The target is a DUF4325 domain-containing protein from Planctomycetota.

Target sequence: MIHDVGAIAKKCGLGNILSGRRTSPSVREKLEGEFVEIRKSGVEVLDFSKIDIVDFSAADEIVAKLAGRMEQGEYGEGTILLSGCNDAVREGLEVALKQKDLCLMHVDGKKKWSLVGELNPYLRETLDLCMRDGTLLARDLSAELKLKLNTASTRLINLFAKHLVLRKEDPENKIGREYTYCSPLSSLP

Starting minibinder sequence: SEYLRRDIAFLKKQVREFRQMIREEQARGTRRSKPLIVKYRGIIRGSKQAIRDLQAWLAEVERQ

This is the structural model for those sequences.
């Protein structure tokens, strides 16, 4: 689902500049109340195209808290994505997310993506392959990077725990249940 | 109070960057430059108001 952050902020009495901690919790709470697809292992897109600036307190209170709660599993197994961020908004979100060792994917249409925040280089390497190929199995990662299968599986599990990829049970899985890890871009509306 | 100073400093930095973007658009002088300059001036005005609000809050907090 695509959430118009500008429209939600306006309903909370904010404009195109998100600043301070007075009304920022109300923006977060309205977003949380609209979340449906993330609970079905889908995506929620926070569209910042109408937001010109986010200061540190607003970025922390709205986005960093959403990302932290997502990582704790409060919204299920799906993913929160960002879209429409200008350079000023990215800068504010980057600071707030990095401070908490959090990371969100920014999407620009169905093909262009980048990260906002901080991600371990080994997880970034794995993410790059998943985004390149659209799907990724532990076996494929093991072969590509010359890793033991359990090491590859652990990297994918850790990447999924950061909510940067989606996961589906492979219906042709034999014994031991194997997951297919998927780019969240495949779930964009 | 440290959060307020951080927010104010961030917004002041953004104002400087949008002023630079205006100078660059003035130098380009294309059809698209005028609407962008108007937009950036609006962002600067909004940011300056946010800075004033945060500065007033910071003064109140430090007065105790």

None of these binders was made or tested, and every structure and binding effect described here is a prediction.

In the first round, Q14R lowered predicted binding relative to the starting design, which served as the baseline. Q14, in the binder's first helix, had rested against the target's I53 and A88 and formed a hydrogen bond with its E91. Arginine kept the packing but lost the hydrogen bond and formed no salt bridge in its place, while the binder's F10 lost contact with E91. The shorter glutamine probably fitted the space better, and it was retained.

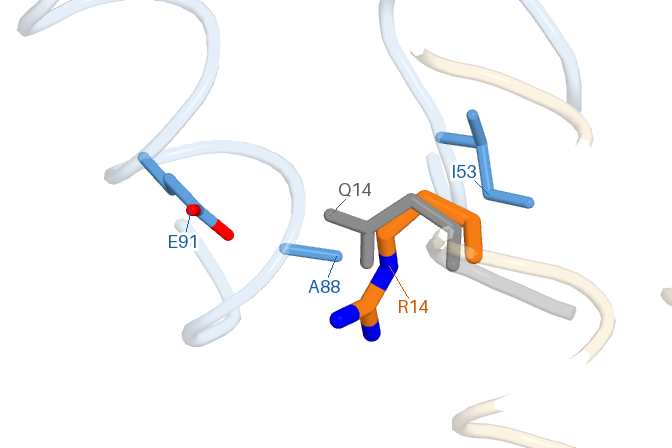
Q14R is shown beside the target's I53, A88 and E91, with the old side chain in gray, the new one in orange and target residues in blue. Throughout, dashed lines are the polar contacts of just the one model drawn; the text counts only contacts that most of the models share.

Computed scoring placed G46A+W57E above the baseline. Both changes lay in the binder's second helix. G46 had only grazed the target's loop residue I17, and alanine added a methyl group that packed against it. W57 had leaned on the target's R22, with which glutamate now formed a salt bridge. Either could have helped, as could alanine's greater preference for a helix, and the pair was carried forward together.

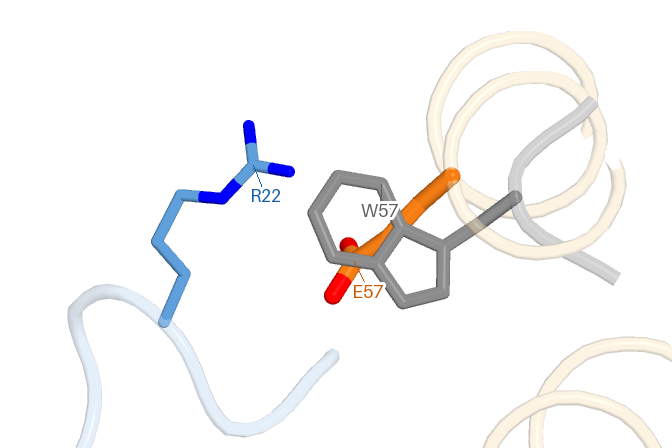
W57E is shown with the target's R22.

The predicted effect of R6K+K39R+A50N on binding was strongly detrimental. In the baseline, the binder's R6 had packed against the target's F56 and hydrogen-bonded to its Q99. K39 had only skimmed the target's D52, and A50 its I17 and S19. The variant could not be placed reliably on the target, so there were no new contacts to read and no single change to blame. All three were dropped.

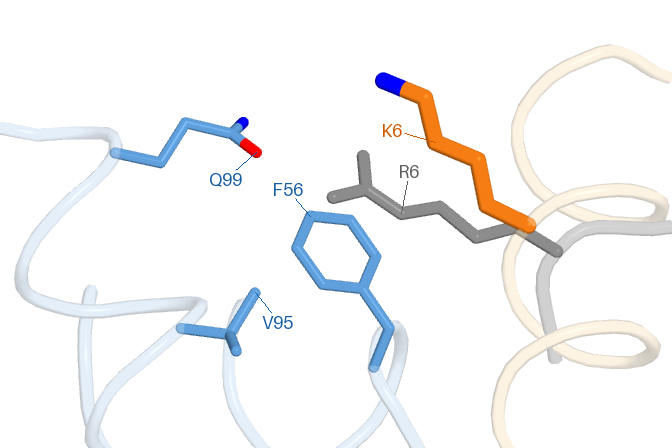
R6K is shown near the target's F56, V95 and Q99.

The modelled interaction of the D7N+I43F+A50G variant lost a great deal of strength against the baseline, and its position on the target was again uncertain. The binder's D7 had hydrogen-bonded to both the backbone and the side chain of the target's S57, despite lying near the like-charged D55. Asparagine removed that repulsion but may have been a poorer hydrogen-bond acceptor. Phenylalanine might also have crowded the target's D52 and I53, where I43 had packed, and glycine might have loosened the second helix. The baseline stood.

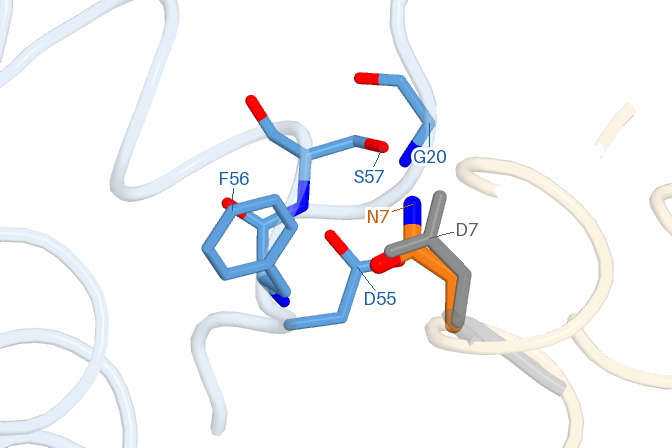
D7N is shown with the target's G20, D55, F56 and S57, with the variant laid onto the earlier design's pose.

For A50K, predicted binding to the target was higher. Alanine in the binder's second helix had scarcely reached the target's I17 and S19, whereas lysine packed against both. No salt bridge appeared, so the benefit probably came from the long hydrocarbon stem of lysine lying along this loop. The variant became the baseline.

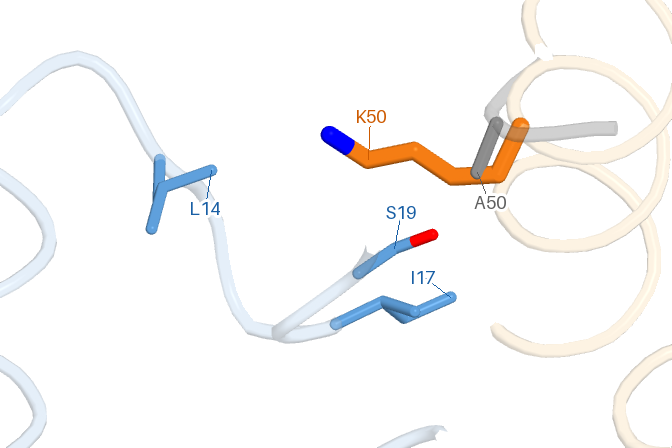
A50K is shown beside the target's L14, I17 and S19.

Scoring of the modelled Y3I+D7N variant put it far below the baseline. The binder's Y3 had been resting on the target's R21, and D7 had still held its hydrogen bonds to the target's S57. No dependable binding arrangement emerged, and both changes were discarded. D7N had now appeared in two such variants, which suggested that the aspartate mattered, although it had not been changed alone.

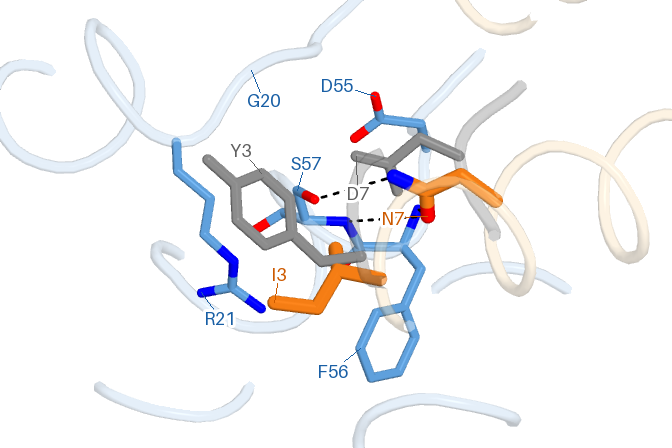
D7N and Y3I are shown with the target's G20, R21, D55, F56 and S57.

The computed effect of K13R+E17V+S47T on binding was detrimental. In the binder's first helix, arginine preserved the salt bridge that K13 had made with the target's E91, and neither glutamate nor valine at position 17 made a lasting contact. In the second helix, threonine packed against the target's I53, which serine had only brushed. These contacts did not explain the loss. Valine and threonine both branch close to the backbone and may have destabilized the helices. None of the changes was kept.

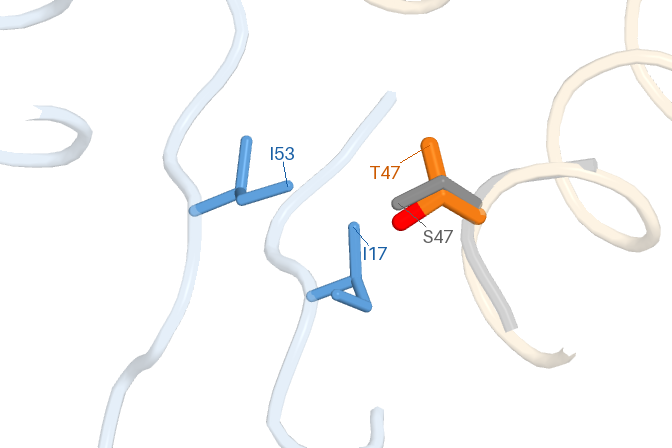
S47T is shown next to the target's I17 and I53.

The interaction made by the I43V+K50A variant was predicted to be weaker than that of the baseline. Valine at binder position 43 packed on the target's A88 instead of its D52 and I53, and alanine at 50 gave up lysine's packing on the target's I17 and S19.

The first helix appeared to shift as well. Its Q14 and F18 found new contacts around the target's D87 and A88, but F10 and K13 let go of the target's E91, and R6 lost its hydrogen bond to Q99 and neared the like-charged R21. Undoing A50K probably contributed to the loss, leaving valine's share unclear. The baseline was unchanged.

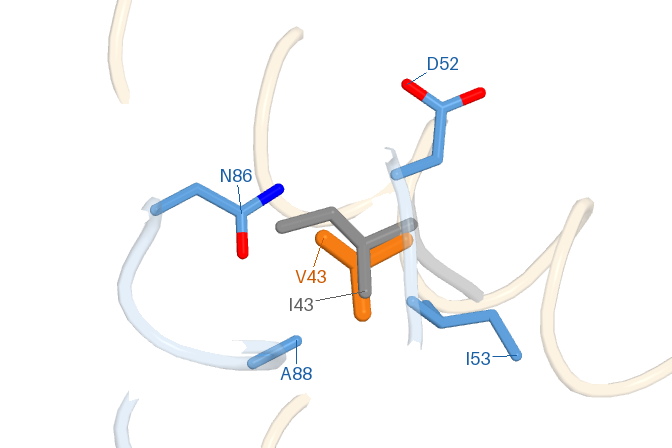
I43V is shown with the target's D52, I53, N86 and A88, with the old binder laid onto the new pose.

With S47A, binding to the target was predicted to be higher. Serine and alanine at this position in the binder's second helix both made only glancing contact with the target's I17 and I53, so the contacts did not account for the gain. Alanine may have steadied the helix, or spared a hydroxyl group from sitting beside two nonpolar side chains. S47A joined the baseline.

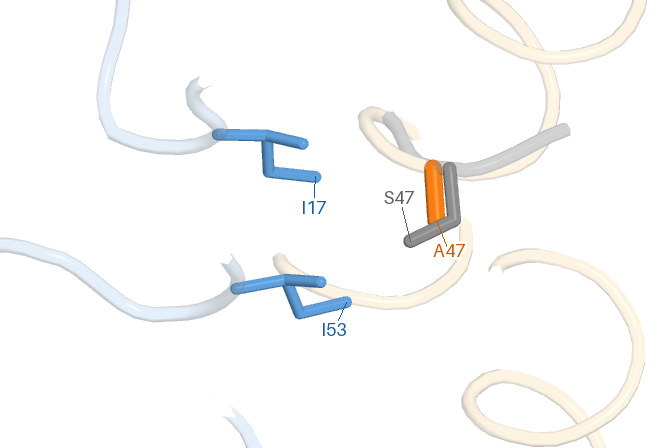
S47A is shown next to the target's I17 and I53.

Computed scoring placed E24D about level with the baseline. This position in the binder's first helix had no persistent contact with the target before or after. Shortening an acidic side chain away from the interface seemed to matter little, and E24 stayed.

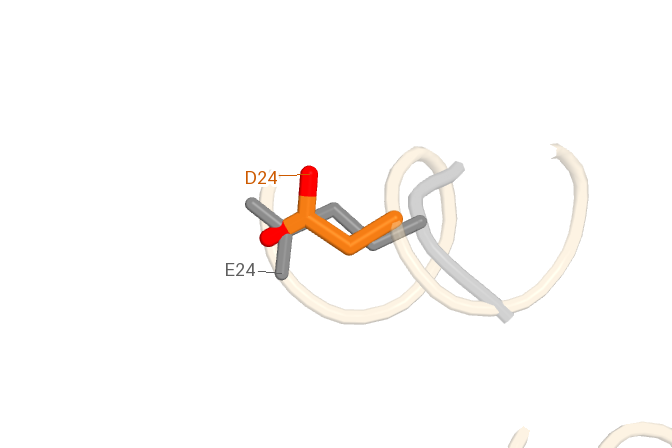
E24D is shown with no target residue close enough to be drawn.

The predicted effect of L54Y on binding was roughly neutral. Leucine in the binder's second helix had lain just within reach of the target's S19 and D55. Tyrosine packed against the target's G20 and D55 and hydrogen-bonded to both, using the backbone in the case of G20. Meanwhile, the binder's K50 gained a hydrogen bond to the target's S19 but lost its packing on I17. That loss, or the cost of displacing water from polar groups, may have cancelled the gains. Leucine was retained.

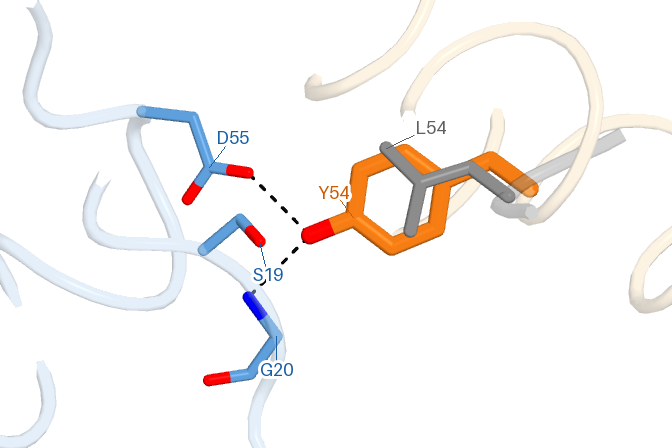
L54Y is shown with the target's S19, G20 and D55.

The R6E variant's modelled interaction lost strength against the baseline. Both arginine and glutamate, near the start of the binder's first helix, packed against the target's F56, so the contacts offered no direct explanation. A second negative charge beside the binder's D7, which already lay close to the target's D55, may have been unfavorable. The change was dropped.

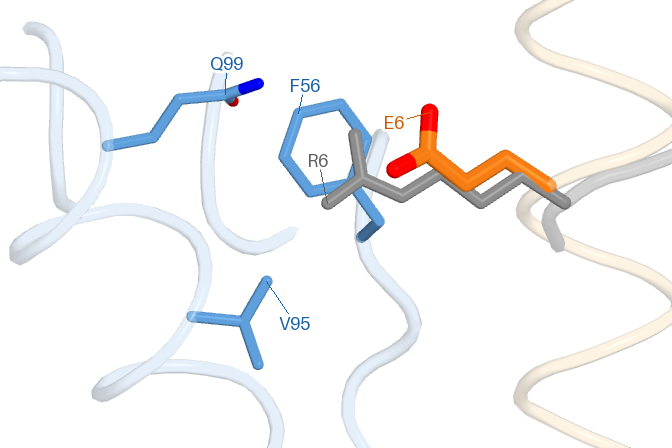
R6E is shown near the target's F56, V95 and Q99.

For R6I, predicted binding held about steady. Isoleucine packed against the target's F56 as arginine had, and the binder's Y3 now touched that ring too. Read alongside R6E, this suggested that position 6 could do without a positive charge, provided it covered F56 and did not become acidic. With no clear gain, R6 remained.

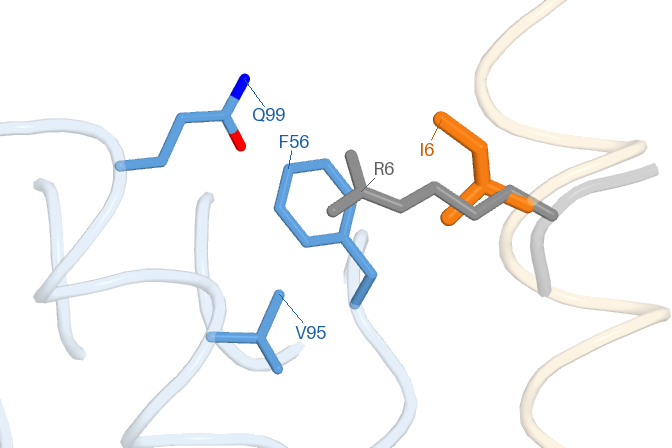
R6I is shown near the target's F56, V95 and Q99.

Scoring of the modelled Y3S+L11I+K50A variant placed it above the baseline. At binder position 3, serine gave up tyrosine's packing on the target's R21 and only grazed its S57. At position 11, isoleucine kept leucine's contact with the target's D55 and added one with I53. At position 50, alanine lost the target's S19 but packed on I17, which it had barely reached in earlier designs.

The added nonpolar contact with I53 was a plausible source of the gain, though the three changes could not be separated. Lysine at 50, helpful earlier, was dispensable in this combination. All three changes entered the baseline.

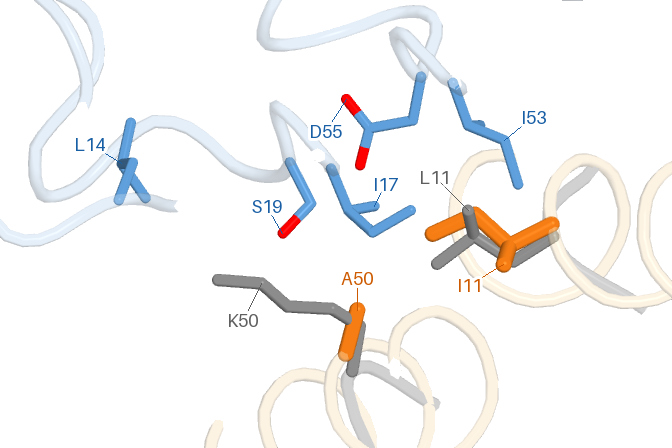
L11I and K50A are shown with the target's L14, I17, S19, I53 and D55.

The computed effect of A46I on binding was severely detrimental. Isoleucine in the binder's second helix still packed against the target's I17, but the first helix changed its contacts. F10 moved from the target's E91 to its V95, and Q14 exchanged its hydrogen bond with E91 for one with the target's V54 backbone. A new hydrogen bond from the binder's S3 to the target's R21 did not compensate. The bulkier side chain may have pushed the binder out of position, and alanine was kept.

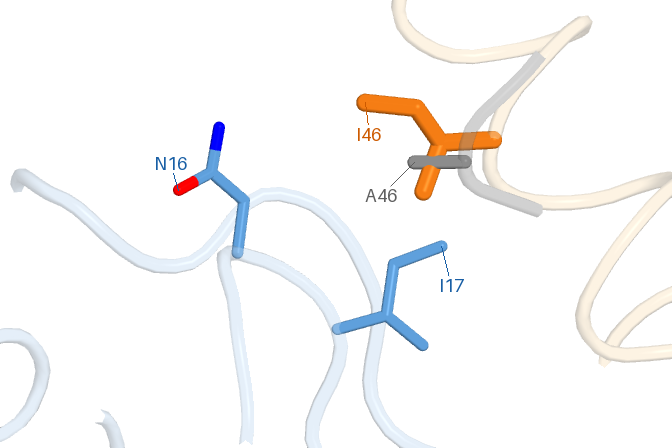
A46I is shown beside the target's N16 and I17.

The interaction made by the A46V variant was also predicted to be far weaker than that of the baseline. Valine packed against the target's I17 just as alanine had, and the only other difference was that the binder's R6 approached the like-charged R21 of the target. This seemed too little to explain so large a loss. Like isoleucine, valine branches next to the backbone, which may have suited neither the helix nor the space beside I17. A46 stayed.

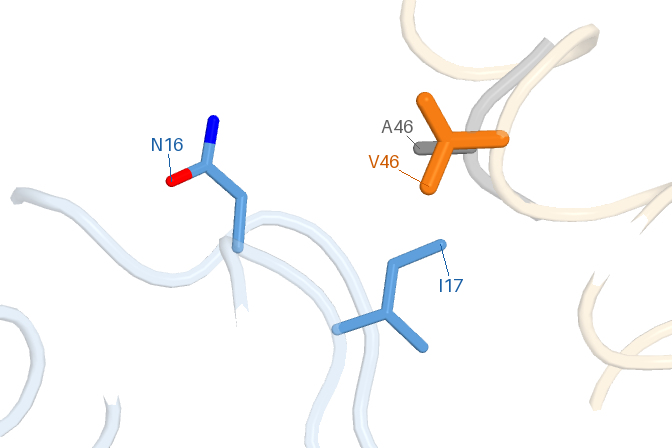
A46V is shown beside the target's N16 and I17.

For Q14P+A46L, predicted binding to the target was lower. Proline at binder position 14 still touched the target's I53 and A88 but could not hydrogen-bond to its E91, and it probably strained the first helix. Leucine at 46 packed on the target's I17, while the binder's A50 lost that contact and F10 again moved from the target's E91 to V95. The drop was smaller than with isoleucine or valine at 46, hinting that branching near the backbone mattered as well as size, although the accompanying proline blurred the comparison. Neither change was kept.

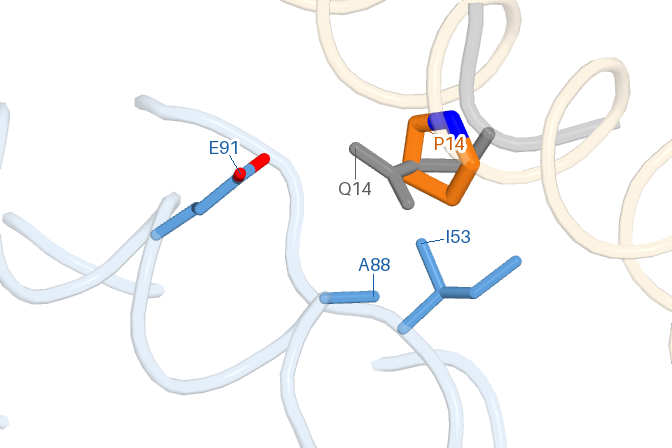
Q14P is shown with the target's I53, A88 and E91.

The best design overall was the baseline established by Y3S+L11I+K50A. It differed from the start by Y3S+L11I+G46A+S47A+W57E, with position 50 back at its original alanine. Its predicted binding was far better than that of the starting design, and its interface was modelled with confidence.

Final minibinder sequence: SESLRRDIAFIKKQVREFRQMIREEQARGTRRSKPLIVKYRGIIRAAKQAIRDLQAELAEVERQ

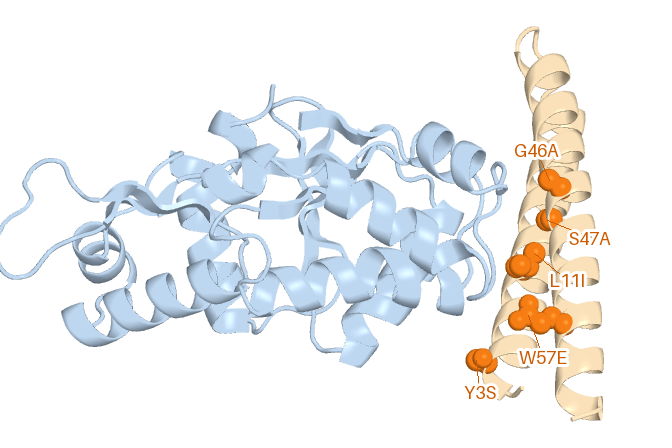
The whole final complex is shown with the target in pale blue, the binder in pale orange and the side chains that differ from the start as orange spheres.

The predictions favored a binder whose first helix carried most of the interface. Its D7 hydrogen-bonded to the target's S57 and F56 backbone, and the aromatic F10 lay across the target's D55, F56, E91 and G92. I11, Q14 and F18 gathered around the target's I53, while Q14 and K13 held the target's E91 through a hydrogen bond and a salt bridge. Position 6 covered the target's F56 about equally well with arginine or isoleucine.

On the second helix, the predictions favored keeping I43 against the target's D52 and placing alanine at 46 and 47, near the target's I17. Position 50 could reach I17 with alanine or lysine, depending on the rest of the design. Glutamate at 57 arrived in a favorable pair, but its salt bridge to the target's R22 was not among the final contacts, so its value remained uncertain.

The predictions argued most strongly against isoleucine or valine at binder position 46, and also against arginine at 14 and glutamate at 6. Asparagine at 7 and proline at 14 were suspect, though seen only alongside other changes. Extra contacts did not by themselves improve predicted binding, and the favored design paired small side chains near the target's I17 with an intact hold on its S57, I53 and E91.